The target is a co-chaperone DjlA N-terminal domain-containing protein.

Target sequence: MAFALLDQIRSIFDGDPGVRKVADDPVLSAELLMLFRMILADGTVSESEMIAFRRICKDAFGIPETSIDAVIEYLNEFGYETNGSQAIALFRDLDVGRRKQLAQHMAEIAKADSQLAETEVRLLRRTLDLLDISPVDVVKPEE

Starting nanobody, numbered sequentially: DVQLQASGGGSVQAGGSLRLSCVASQNLFSFYSLGWYRQVPGSQRERVALILRDYKLYAGSVEGRFTISRDNAKNSIYLQMNNLKPEDSAVYYCRARGREAYWGQGTQVTVSS

All structures here are computed, as is every verdict on whether a swap helps, harms or preserves binding; none is measured.

## Positions 32 and 57

What happens when the binder's Tyr32 goes to Leu in CDR1 and Leu57 to Ile in CDR2? The design is predicted to bind more tightly and becomes the reference. Leu32 keeps tyrosine's contact with the target's Tyr80 and adds nonpolar Leu40, while Ile57 still rests against the target's Asp69 and Ile72. The extra packing may help, but neither swap is tested alone.

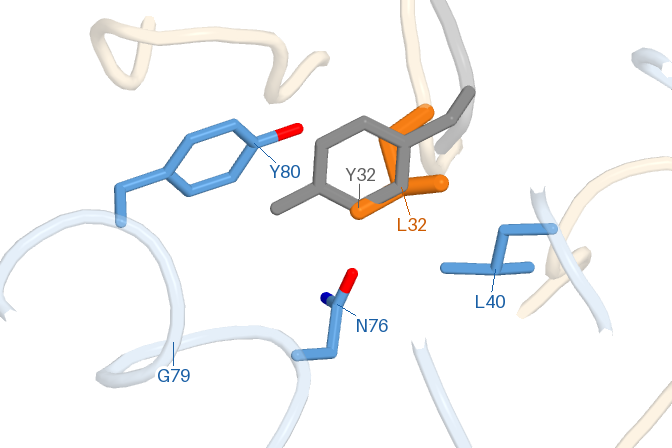
Tyr32 to Leu, with the old side chain gray, the new one orange, and target residues including Leu40 and Tyr80 blue. In every panel, a dashed line is a polar contact in that particular model; the discussion ignores those that don't recur across predictions.

## Position 99

How does Arg99 to Trp fare in CDR3? It is expected to reduce affinity sharply. Arginine only grazes the target's Tyr80, and with tryptophan the complex cannot be modelled reliably. So faint a contact does not explain so large a loss.

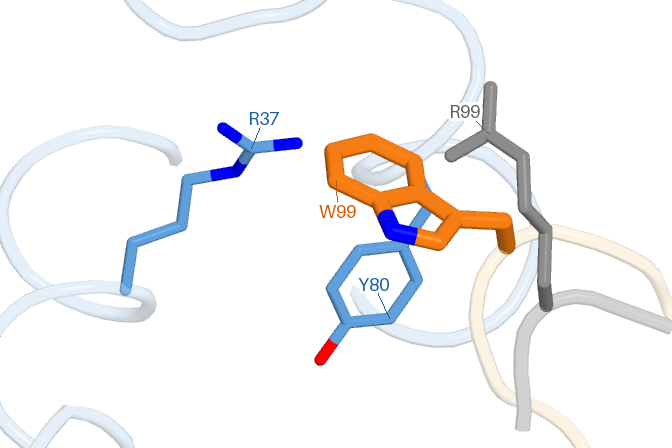
Arg99 to Trp, beside the target's Arg37 and Tyr80.

## Positions 32 and 52

What about Leu32 to Arg together with Leu52 to Pro in CDR2? This design ranks far lower, with no dependable binding geometry. The leucines share the target's Leu40, with Leu32 also meeting Tyr80 and Leu52 meeting Phe36. Either a charge or a backbone-constraining proline could disrupt this greasy patch.

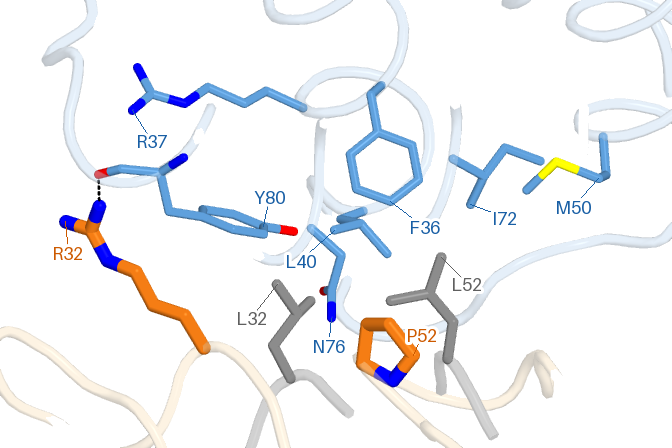
Leu32 to Arg and Leu52 to Pro, near the target's Phe36, Leu40 and Tyr80.

## Position 52

What does Leu52 to Glu do alone? Much weaker binding is predicted, and the nanobody's placement becomes uncertain. Leucine lies against the target's Phe36 and Leu40, which would offer a carboxylate nothing in return for the water it sheds.

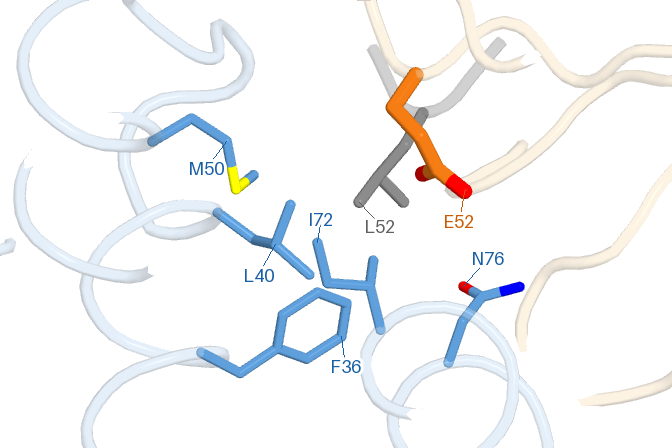
Leu52 to Glu, overlaid on the earlier pose by the target's Phe36 and Leu40.

## Position 97

What follows from Arg97 to Gly in CDR3? Affinity is expected to fall steeply, and no trustworthy complex emerges. Arginine lies along the target's Glu77, pairs with its charge and hydrogen-bonds to its backbone. Glycine offers no side chain for this and may also loosen the loop.

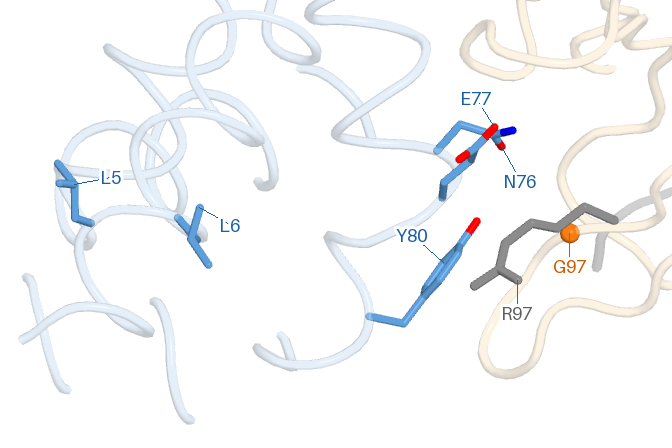
Arg97 to Gly, near the target's Asn76 and Glu77.

## Position 52 again

How does Leu52 to Thr compare with the reference? It ranks far lower, without a clear docking arrangement. Threonine is uncharged but smaller and more polar than leucine, so it probably covers the target's Phe36 and Leu40 poorly.

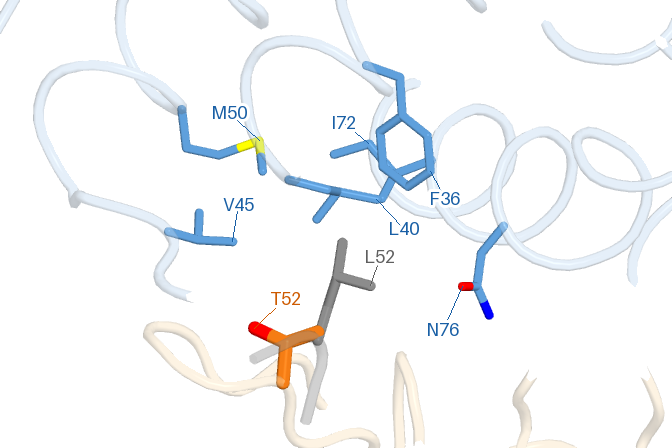
Leu52 to Thr, superimposed on the earlier pose near the target's Phe36 and Leu40.

## Positions 57 and 99

What if Ile57 goes back to Leu while Arg99 goes to Ser? The design is predicted to bind more weakly. Either residue at 57 meets the target's Asp69 and Ile72, and serine, like arginine, merely brushes its Tyr80. These contacts do not reveal which swap is costly.

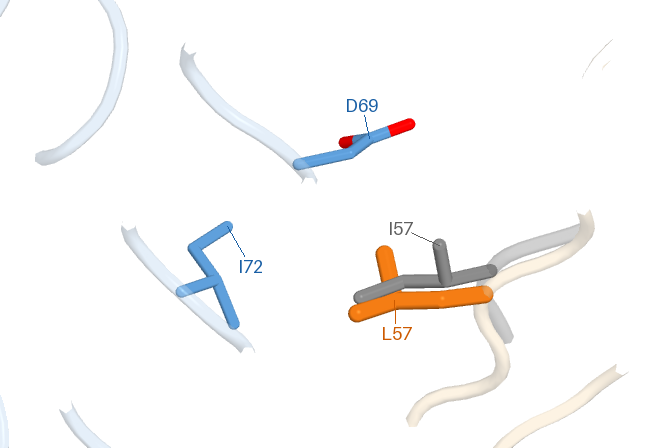
Ile57 to Leu, beside the target's Asp69 and Ile72.

## Positions 53 and 55

What comes of Arg53 to Pro with Tyr55 to Phe, both in CDR2? The pair is expected to reduce affinity greatly, leaving the binding mode unresolved. In the reference, Arg53 lies on the target's loop at Gly43 and Val45, while Tyr55 contacts the target's Val45 and Met50 and hydrogen-bonds to its Arg54. Phenylalanine lacks the hydroxyl and proline may distort CDR2; either could be responsible.

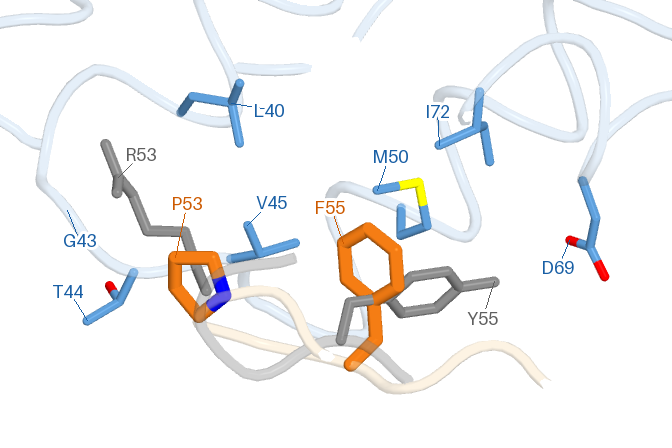
Arg53 to Pro and Tyr55 to Phe, placed on the earlier pose near the target's Gly43, Val45 and Met50.

## Positions 32 and 97

Where does Leu32 to Pro with Arg97 to Leu rank? Lower than the reference, and its modelled placement is unreliable. Leucine cannot reproduce arginine's salt bridge to the target's Glu77, a reading consistent with the glycine result. Proline may also disturb CDR1's packing on the target's Leu40 and Tyr80.

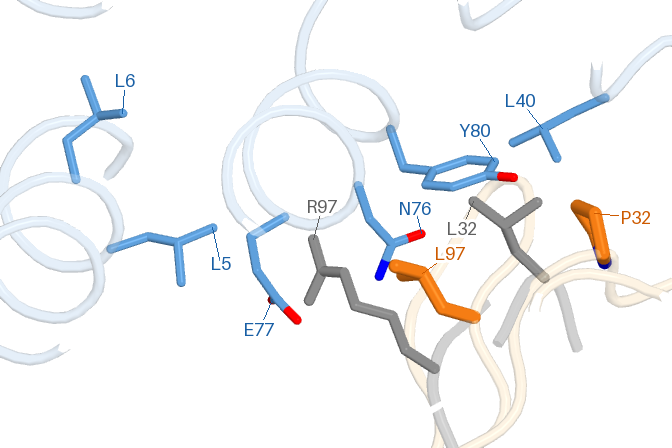
Leu32 to Pro and Arg97 to Leu, near the target's Leu40, Glu77 and Tyr80.

## Branching at position 52

What does Leu52 to Ile bring? It is expected to enhance affinity, and the design becomes the reference. Isoleucine retains the target's Phe36 and Leu40 and also reaches Asn76. Elsewhere, the binder's Leu50 meets the target's Glu73 and Arg99 gains a backbone hydrogen bond with the target's Tyr80, though Arg97 loses its packing on Glu77. Threonine branches the same way, so the site seems to need nonpolar bulk as well as shape.

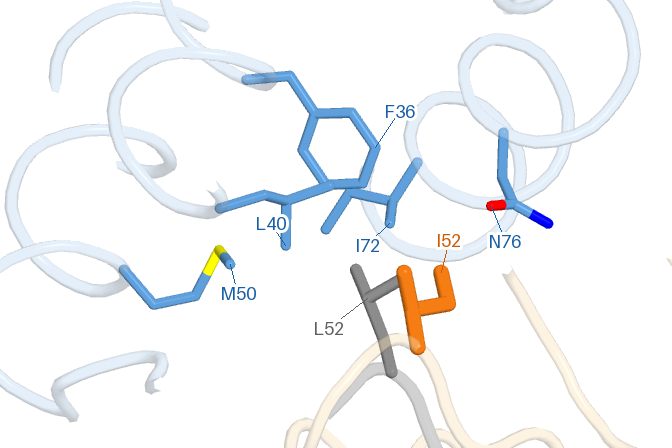
Leu52 to Ile, among the target's Phe36, Leu40 and Asn76.

## Position 54

What is the effect of Asp54 to Asn in the binder's CDR2? Tighter binding is predicted, making this the new reference. Both residues touch the target's Val45 and hydrogen-bond to its backbone, while a contact with Thr44 drops away here. The contacts do not explain the gain, but a neutral amide may be easier to bury against this loop.

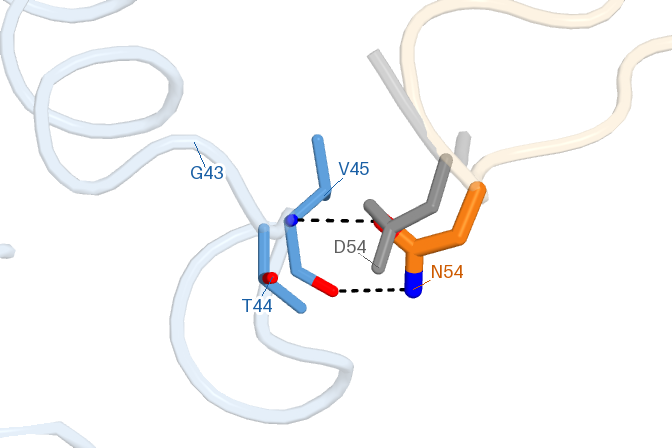
Asp54 to Asn, against the target's Gly43, Thr44 and Val45.

## Positions 33 and 95

How does the binder respond to Ser33 to Thr in CDR1 plus Arg95 to Asn in CDR3? It is predicted to bind far more weakly. Thr33 preserves serine's hydrogen bond to the target's Asn76 and adds packing there. Asn95, however, makes no lasting contact, so losing arginine's salt bridge to the target's Glu77 is the likelier cause.

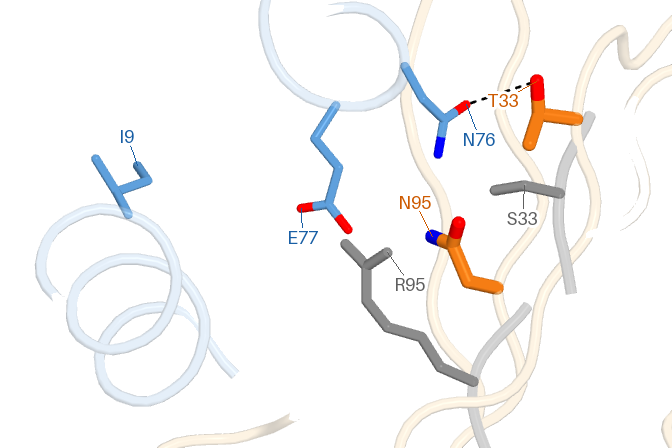
Ser33 to Thr and Arg95 to Asn, near the target's Asn76 and Glu77.

## Positions 33 and 50

And if Ser33 to Thr comes with Leu50 to Asn in CDR2? This design ranks higher and takes over as the reference. Asn50 hydrogen-bonds to the target's Glu73, where leucine only packed, while Thr33 loses serine's hydrogen bond and scarcely meets the target's Asn76. The binder's Tyr55 gains a hydrogen bond to Asp69 and Ile57 reaches Glu73, though its Tyr37 loses a hydrogen bond to Glu73 and Ile52 leaves Asn76.

A polar partner plausibly suits the glutamate, but the credit cannot be divided. That Thr33 is tolerated here casts more suspicion on Asn95 in the previous design.

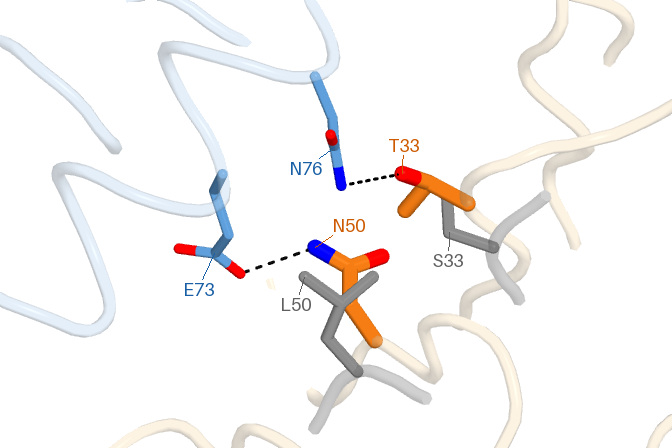
Leu50 to Asn and Ser33 to Thr, beside the target's Glu73 and Asn76.

## Positions 53 and 57

What results from Arg53 to His with Ile57 to Trp? A large drop in affinity is expected, and no convincing complex forms. In the reference, Arg53 lies on the target's Leu40 and Gly43, and Ile57 on its Asp69, Ile72 and Glu73. Histidine may lack the reach, or tryptophan may crowd the helix.

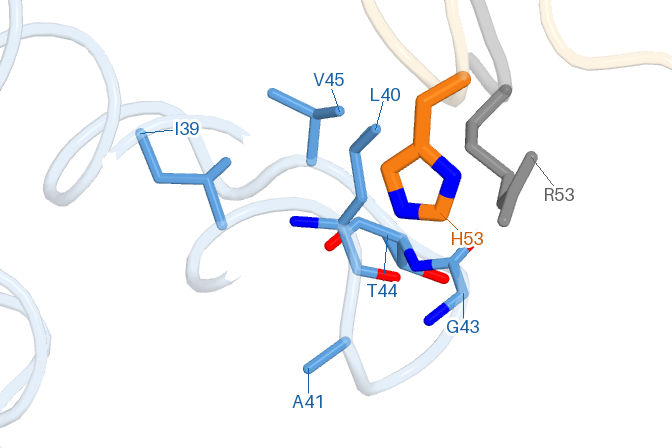
Arg53 to His, overlaid on the earlier pose by the target's Leu40 and Gly43.

## Position 101

Does Ala101 to Glu in CDR3 matter? Predicted affinity is essentially unchanged, so the reference stays. Neither residue makes sustained contact with the target, which probably explains the tolerance. Elsewhere, Leu32 gains a backbone hydrogen bond with the target's Tyr80, while Arg97 loses packing on its Glu77.

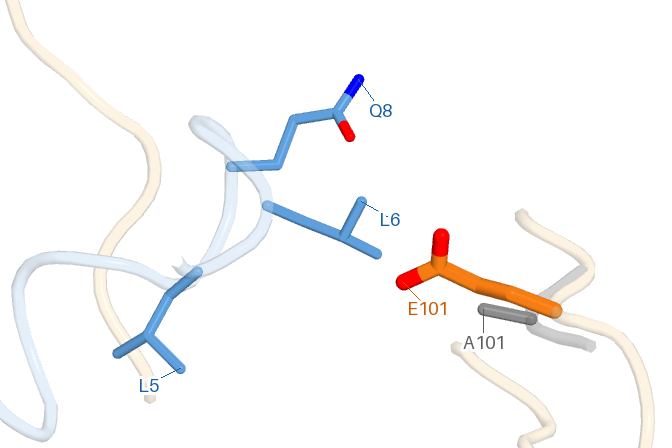
Ala101 to Glu, with the target's Leu5, Leu6 and Gln8.

## What the target wants

The best design carries Tyr32 to Leu, Ser33 to Thr, Leu50 to Asn, Leu52 to Ile, Asp54 to Asn and Leu57 to Ile. It ranks far higher than the starting nanobody, and its interface is modelled with confidence.

Its sequence is: DVQLQASGGGSVQAGGSLRLSCVASQNLFSFLTLGWYRQVPGSQRERVANIIRNYKIYAGSVEGRFTISRDNAKNSIYLQMNNLKPEDSAVYYCRARGREAYWGQGTQVTVSS

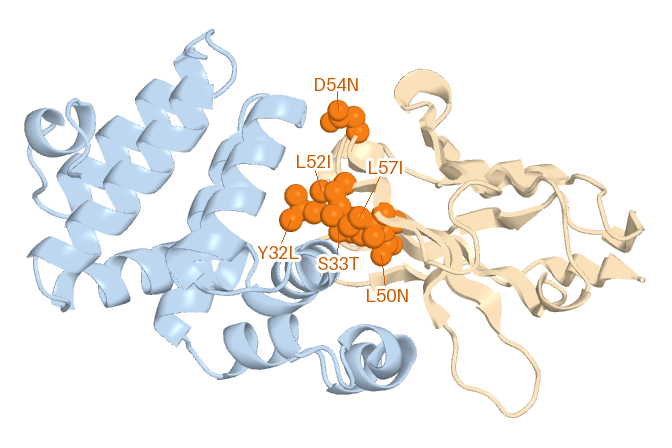
The final complex, with the target pale blue, the binder pale orange and the changed side chains as orange spheres.

The predictions favor a nonpolar center with polar partners around it. Binder position 52 does best with isoleucine against the target's Phe36 and Leu40, and Ile57 covers the target's Ile72. Along the target's Gly43 to Val45 loop, the preferred binder has Arg53 and a neutral Asn54, with Tyr55 packing nearby and hydrogen-bonding to the target's Arg54 and Asp69.

The target's acidic residues appear to want positive charge or hydrogen-bond donors: the binder's Arg95 and Arg97 for Glu77, and its Arg47 and Asn50 for Glu73. The framework's Tyr37 and Trp103 add aromatic packing on the target's Ile9, though neither is varied.

The predictions argue against glutamate or threonine at binder position 52, tryptophan at 99, and giving up Arg97 or, probably, Arg95. Prolines in CDR1 or CDR2 and tryptophan at 57 also look risky, although each appears only alongside another swap.